The target is dUTP diphosphatase, an enzyme that hydrolyses dUTP and so helps keep uracil out of DNA.

Target sequence: MELKVKKLVPEAVLPQKNHITDSGFDLYSVEDRTLRTGERTCIRTGIACMFPQGFGGEIRGRSGLTTKTGLMVLQGTIDSDYRGELLVIVHNLGEEYTIHKGDRIAQLIIEKIYPFSVVECEDFSTETTRGTNGFGSSGK

The site centres on a short helical stretch of the target, Ser63 to Thr69, with its flanking loops and nearby strand residues such as Met72 and Leu74. The binder is a helical minibinder of 71 residues.

Starting sequence: GRPERNKRRLNRLLRARRAGESIEDPEEFFEAFEEVIRAHPQLSEQEKAQLLRHLRENRAEKRRELREPAR

Co-folded model of the target and the binder:
Amino acid sequence: MELKVKKLVPEAVLPQKNHITDSGFDLYSVEDRTLRTGERTCIRTGIACMFPQGFGGEIRGRSGLTTKTGLMVLQGTIDSDYRGELLVIVHNLGEEYTIHKGDRIAQLIIEKIYPFSVVECEDFSTETTRGTNGFGSSGK
Amino acid sequence: GRPERNKRRLNRLLRARRAGESIEDPEEFFEAFEEVIRAHPQLSEQEKAQLLRHLRENRAEKRRELREPAR
């Protein structure tokens, strides 16, 4: 199964996995951007994706970036039919930092989308041990 | 005050890490970062919760790395 990727500029780097077992593809900046303390902005990747039918994406931060730089990547949902540039939203909680062209700044997780319909009901047919406690969010 | 002290401590630790120094006490780093997030004057409570969850995941991963030497 293939992820089709379009470079919007020649210098864009295609999403990459370091290991076949990694859950996400690395995303790279195509720009130099200096972020002041407290600044929130979008960083360009220079790519657009076409997900396979029934799939979408999620942009997440990389596990070590925040602890080295103080930059937080804000999680973003990429809808299955989105064809625009992937943008990475960053919020700088540390000192001034410069992202350089070619830096790995986030990861893309590809997720299957299940076509659930929402149906209102008055009662559930079976009570569970969890009951009304601790509903988790587990959507795609 | 304490928010400014924690912010300065965090920035010192970040600068040391970027210069190639080991973080002598990783828990000190995570504690400082959490306090900066919690005391941040411009983040909403929802934004703080998101950032703290992300930081806790990184902290848990770092603890596992320190407990599981090569075998």
């Amino acid at each position: 199964m293939e992820l089709k990727v379009k470079k919007l500029v020649p210098e864009a780097v295609l999403p990459q996995k370091n290991h076949i077992t990694d859950s996400g593809f690395d995303l790279y900046s195509v720009e130099d951007r200096t972020l002041r303390t407290g600044e929130r902005t979008c960083i360009r990747t220079g790519i657009a994706c076409m997900f396979p039918q029934g799939f979408g994406g999620e942009i997440r931060g990389r596990s070590g970036l925040t602890t080295k730089t103080g930059l937080m990547v804000l999680q973003g949902t990429i809808d299955s039919d989105y064809r625009g540039e992937l943008l990475v939203i960053v919020h700088n909680l540390g000192e001034e930092y410069t992202i350089h062209k070619g830096d790995r700044i986030a990861q893309l997780i590809i997720e299957k989308i299940y076509p659930f319909s929402v149906v209102e009901c008055e009662d559930f047919s079976t009570e569970t041990t969890r009951g009304t406690n601790g509903f988790g969010s587990s959507g795609k | 005050g304490r928010p400014e002290r924690n912010k300065r401590r965090l920035n010192r630790l970040l600068r040391a890490r970027r210069a190639g120094e080991s973080i002598e006490d990783p828990e000190e780093f995570f504690e400082a970062f959490e306090e900066v997030i919690r005391a941040h004057p411009q983040l909403s409570e929802q934004e703080k919760a998101q950032l703290l969850r992300h930081l806790r995941e990184n902290r848990a991963e770092k603890r596992r790395e320190l407990r599981e030497p090569a075998r």

Nothing here is measured: structures and outcomes alike are computed predictions. Each step makes one or two swaps in the running best binder, initially the starting design, which has no reliably modelled position on the target.

Step 1. Does Arg53His compromise binding relative to the running best?

Prediction: No, it roughly matches it. A long, positive side chain in binder helix 3 becomes a mostly neutral ring, but neither version docks convincingly, so there are no contacts to compare. The starting design stays.

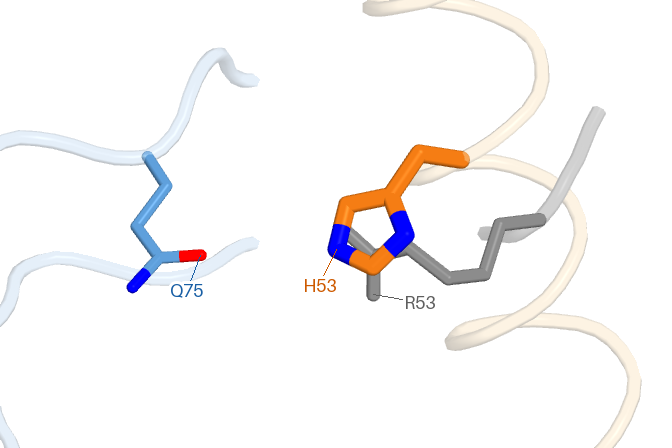
Arg53His near target Gln75, with the old side chain gray, the new one orange and the target blue. In every panel, a dashed line is a polar contact in that particular model; a bond that most other predictions lack is treated as absent in the text.

Step 2. Does the Phe33Asp variant represent an improvement in binding?

Prediction: No, a regression, and it is dropped. Replacing an aromatic ring in helix 2 with a charge may disturb hydrophobic packing, though no dependable pose is available to check this.

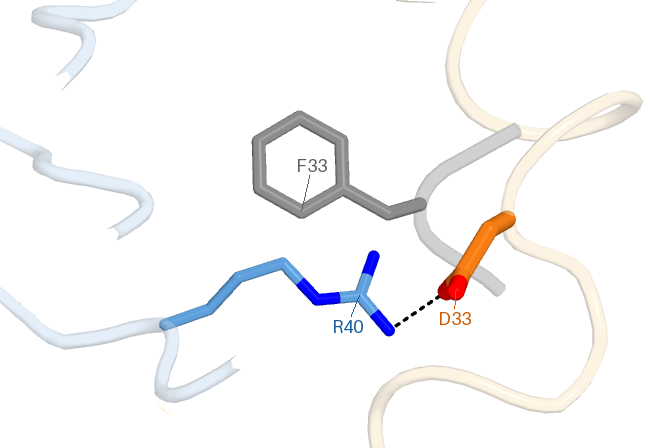
Phe33Asp near target Arg40, with the old binder laid onto the new pose.

Step 3. What verdict would you give Phe29Met for binding the target?

Prediction: Neutral; binding is about flat. This helix 2 position remains hydrophobic and the binder's placement remains uncertain. Phenylalanine stays.

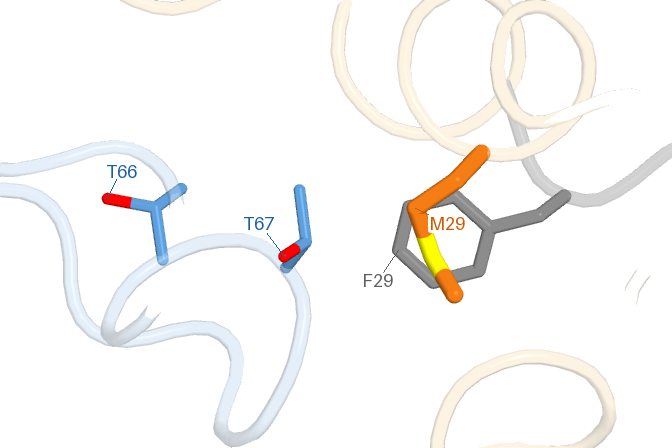
Phe29Met near target Thr66 and Thr67.

Step 4. Does Glu61Lys sacrifice binding strength?

Prediction: Yes, strength is lost, and the swap is discarded. It reverses a charge on helix 4, but without a settled pose, contacts cannot explain the decline.

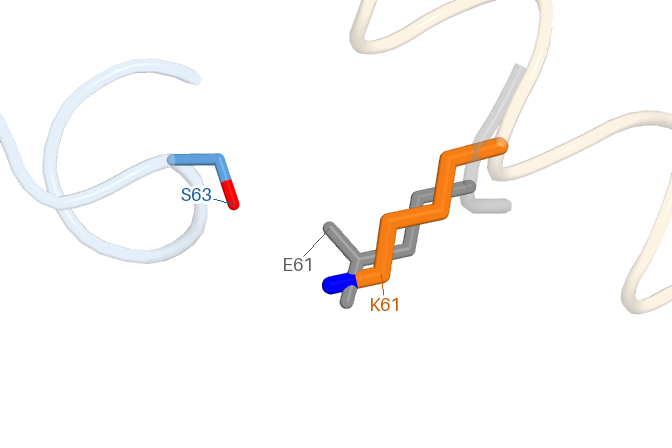
Glu61Lys near target Ser63.

Step 5. If we introduce Ala32Val and His54Phe, should we expect the binder to improve?

Prediction: Yes, expect a large improvement. The binder now adopts a well-defined pose, with Phe54 in helix 3 lying against target Gly61, Arg62, Ser63 and Thr66. A nonpolar ring plausibly suits this patch, where glycine leaves the backbone accessible. Binder Val32 makes no lasting target contact, though it could act through the fold. The two effects cannot be separated, and both swaps enter the running best.

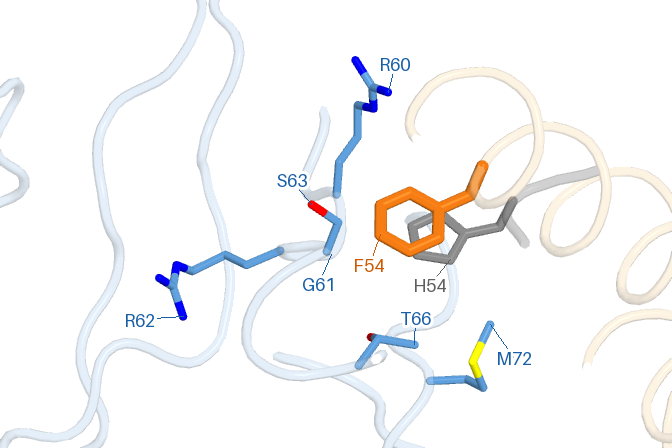
His54Phe among target Arg60, Gly61, Arg62, Ser63, Thr66 and Met72.

Step 6. Do Asn11Lys and Leu14Asp together compromise binding?

Prediction: Yes, severely. In helix 1 of the running best, Asn11 touches target Glu95 and Leu14 nestles against target Thr67 through Gly70. After the swaps, the defined pose is gone. Aspartate probably sits poorly by the backbone carbonyls that end the target's helix, but the lysine may share the blame. Neither is kept.

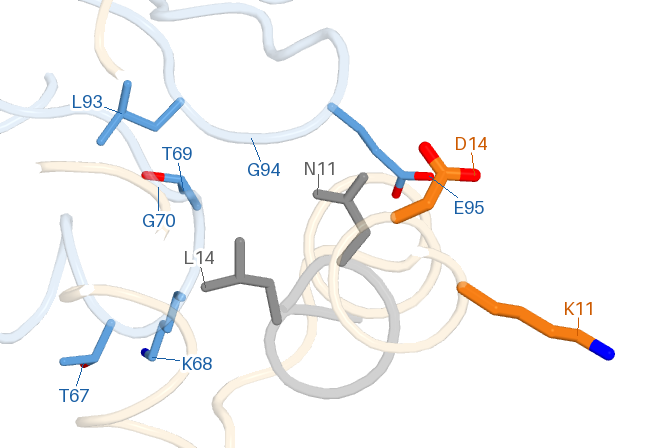
Asn11Lys and Leu14Asp laid onto the earlier pose, near target Thr67 through Gly70 and Leu93 through Glu95.

Step 7. Is Leu14Tyr an improvement in binding to the target?

Prediction: No, a large regression. The tyrosine hydrogen bonds to the backbone of target Thr66 and Thr69, but gives up leucine's packing against target Thr67. Other new contacts appear, while binder Arg17 and Arg18 both lose their hold on target Lys68. The bigger ring seems to unsettle its neighbours at a cost that extra hydrogen bonds do not repay. Leucine stays.

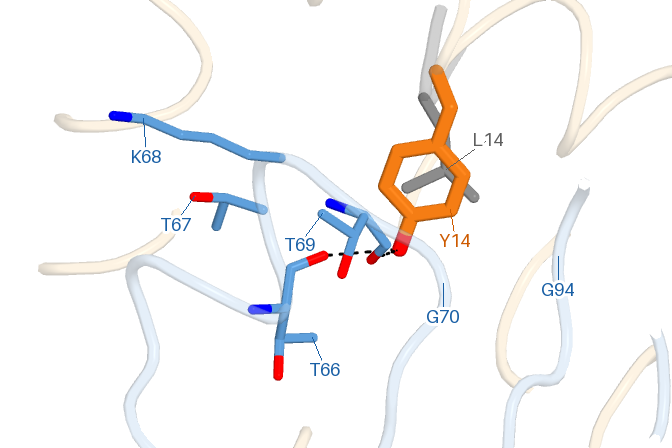
Leu14Tyr beside target Thr66 through Gly70 and Gly94.

Step 8. What is your verdict on Leu51Ala?

Prediction: Favourable; binding goes up, and the swap is carried forward. Like leucine, alanine at this helix 3 position touches target Met72 and Leu74. Binder Phe33 now reaches target Leu93 and binder Phe54 reaches target Met72, although binder Gln50 loses its packing against target Gln75. The smaller side chain may let the surrounding surfaces settle closer together.

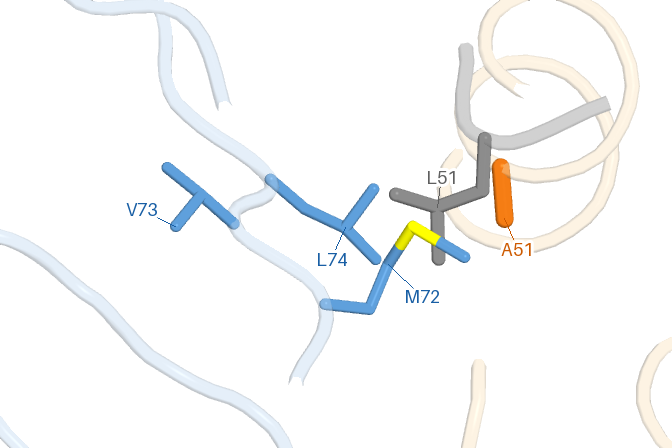
Leu51Ala facing target Met72, Val73 and Leu74.

Step 9. Does pairing Arg15Glu with Phe29Arg sacrifice binding strength?

Prediction: Yes, a great deal, and both are dropped. Beforehand, binder Arg15 forms a salt bridge with target Glu95 and binder Phe29 rests on target Thr67; afterwards, the binder cannot be placed reliably. Repulsion between glutamates, a charge in a hydrophobic position, or both could be responsible.

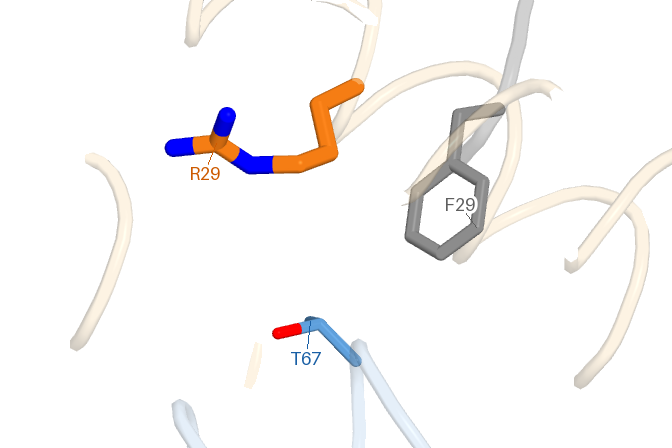
Phe29Arg laid onto the earlier pose, near target Thr67.

Step 10. If we introduce Glu65Leu, should we expect better binding?

Prediction: Yes, improvement is expected. The glutamate in helix 4 has no consistent target partner, whereas leucine leans on target Ser63, to which binder Lys62 also gains a hydrogen bond. A nonpolar, helix-friendly side chain may help seat this helix. Leu65 joins the running best.

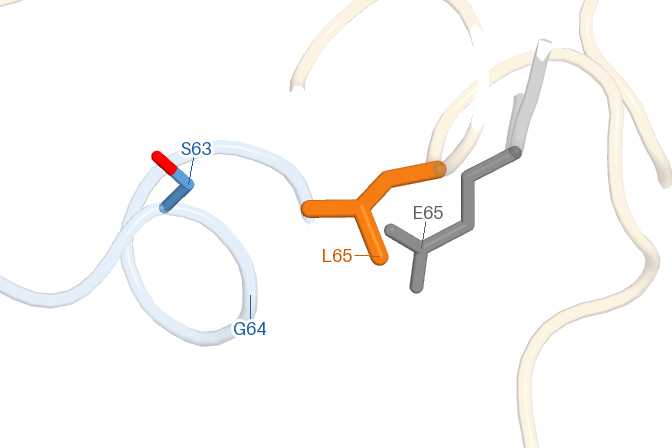
Glu65Leu beside target Ser63 and Gly64.

Step 11. Does Gln42Leu compromise binding relative to the running best?

Prediction: No, the two are about level. In this binder loop, glutamine only grazes target Gly38, while leucine makes fuller contact. The patch may be too small to matter, and glutamine stays.

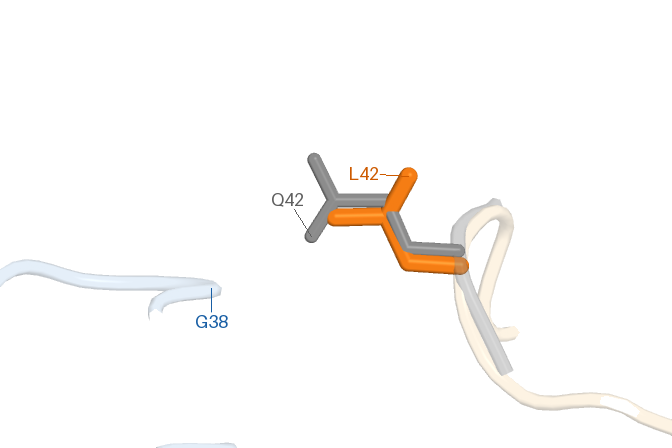
Gln42Leu next to target Gly38.

Step 12. Does the Arg71Gln variant represent an improvement?

Prediction: No; binding is neither clearly better nor worse. The binder's last residue trades a like-charge approach to target Arg104 for a backbone hydrogen bond with target Lys68. That sounds helpful, but a chain end may be too mobile to benefit. The swap is not kept.

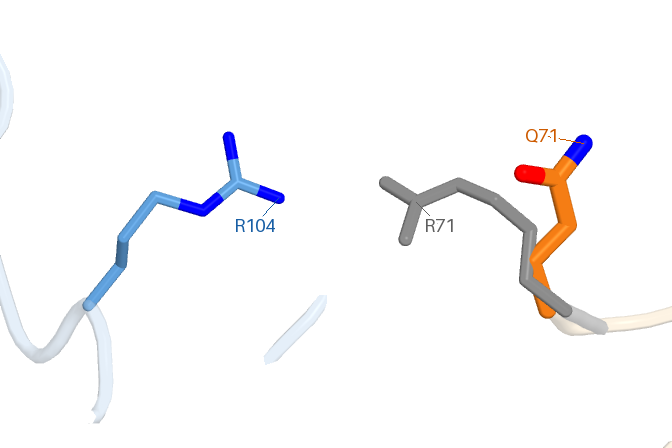
Arg71Gln near target Arg104.

Step 13. What verdict would you give Leu66Pro?

Prediction: Unfavourable; binding falls sharply. Leucine lies against target Thr67, while proline finds no stable contact and, lacking a backbone NH, probably distorts helix 4. Distant contacts shift too: binder Arg18 loses its salt bridge to target Glu95, though binder Glu47 gains one to target Arg40. Leucine stays.

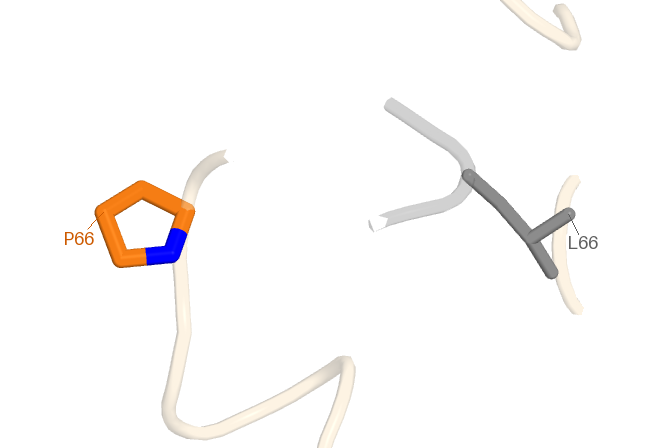
Leu66Pro, with the old binder laid onto the new pose and no target residue close enough to draw.

Step 14. Does Arg17Ile sacrifice binding strength?

Prediction: Yes, the loss is large. Isoleucine in helix 1 still touches target Thr67 and Lys68, but cannot supply arginine's hydrogen bond to that threonine. Binder Ala51, Leu65 and Leu66 each lose a contact as well, suggesting that the arginine helps position the wider interface. It is retained.

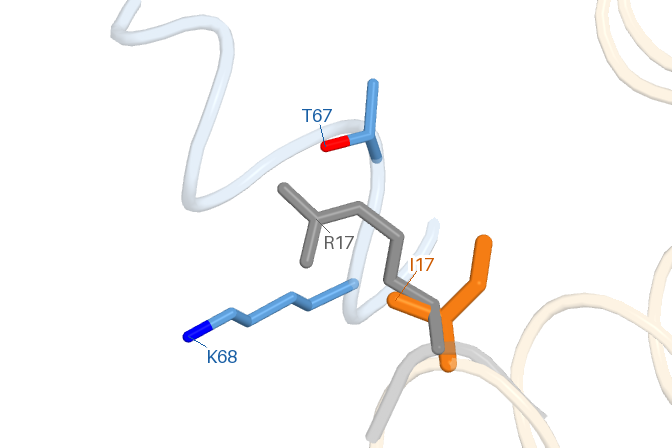
Arg17Ile against target Thr67 and Lys68.

Step 15. With Phe54Asp, should we expect the binder to improve?

Prediction: No, expect a steep decline. The ring covers target Gly61, Arg62, Thr66 and Met72, whereas aspartate merely brushes the methionine, and three neighbours on binder helix 3 lose contacts. This patch appears to need broad nonpolar cover more than a negative charge, despite its nearby arginines. Phenylalanine stays.

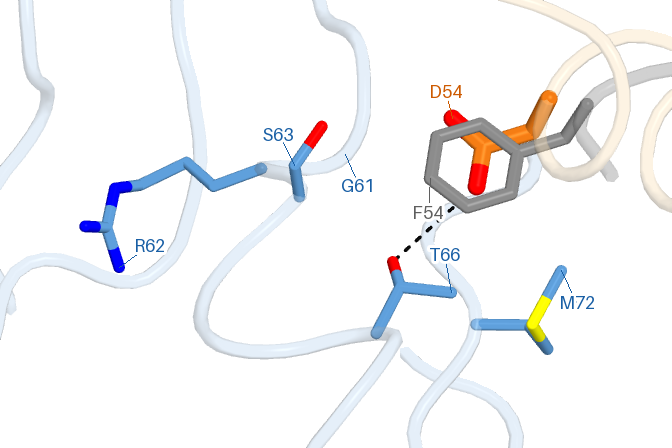
Phe54Asp among target Gly61, Arg62, Ser63, Thr66 and Met72.

Step 16. Do Phe29Leu and Gln50Met together compromise binding?

Prediction: No, they roughly match the running best. Leucine preserves the contact with target Thr67. Methionine still touches target Leu74, and packs against target Gln75 where glutamine hydrogen bonds to its backbone. The swaps may each be tolerated or may offset one another; neither is carried forward.

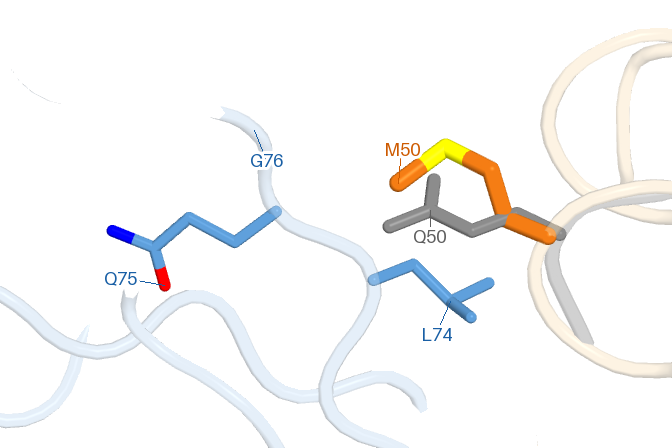
Gln50Met beside target Leu74, Gln75 and Gly76.

Step 17. Does Ala51Ile represent an improvement in binding?

Prediction: No, a large regression, so alanine stays. Isoleucine keeps the contact with target Met72 but not target Leu74. Despite some gains elsewhere, binder Phe33, Leu43 and Glu47 part from target Met72, His91 and Leu74, respectively. A bulky side chain here probably props the surfaces apart, consistent with alanine also outperforming leucine.

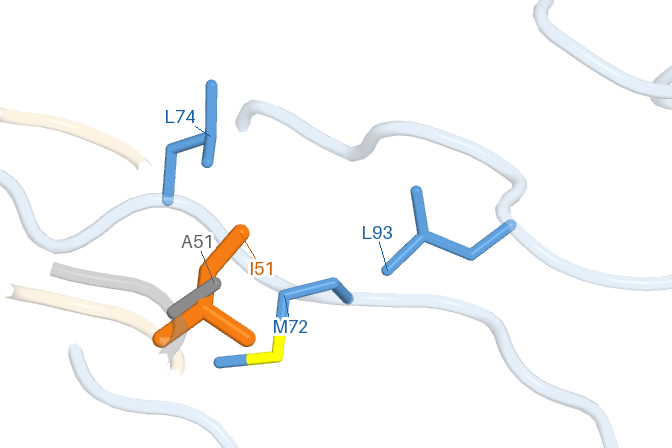
Ala51Ile facing target Met72, Leu74 and Leu93.

The overall best design is the one from step 10, carrying Ala32Val, Leu51Ala, His54Phe and Glu65Leu. It has a confidently modelled interface and is predicted to bind far better than the start.

Final sequence: GRPERNKRRLNRLLRARRAGESIEDPEEFFEVFEEVIRAHPQLSEQEKAQALRFLRENRAEKRRLLREPAR

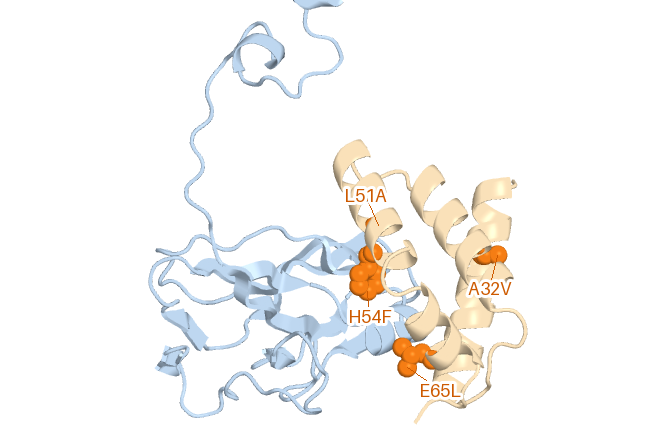
The final complex, with the target pale blue, the binder pale orange and side chains that differ from the start as orange spheres.

The predictions favour a binder whose helix 3 pairs a large nonpolar ring, Phe54, over target Gly61, Arg62, Thr66 and Met72 with a small residue, Ala51, against target Met72 and Leu74. On helix 1, they favour Leu14 at the end of the target's helix and Arg17 hydrogen bonding to target Thr67; binder Arg15 and Arg18 add salt bridges to target Glu95, though neither is tested alone. On helix 4, they favour leucines at 65 and 66, meeting target Ser63 and Thr67.

Binder positions 29, 42, 50 and 71 look more forgiving of the uncharged swaps tried. The predictions argue against aspartate at 33 or 54 and probably at 14, tyrosine at 14, isoleucine at 17, bulk at 51 and proline at 66.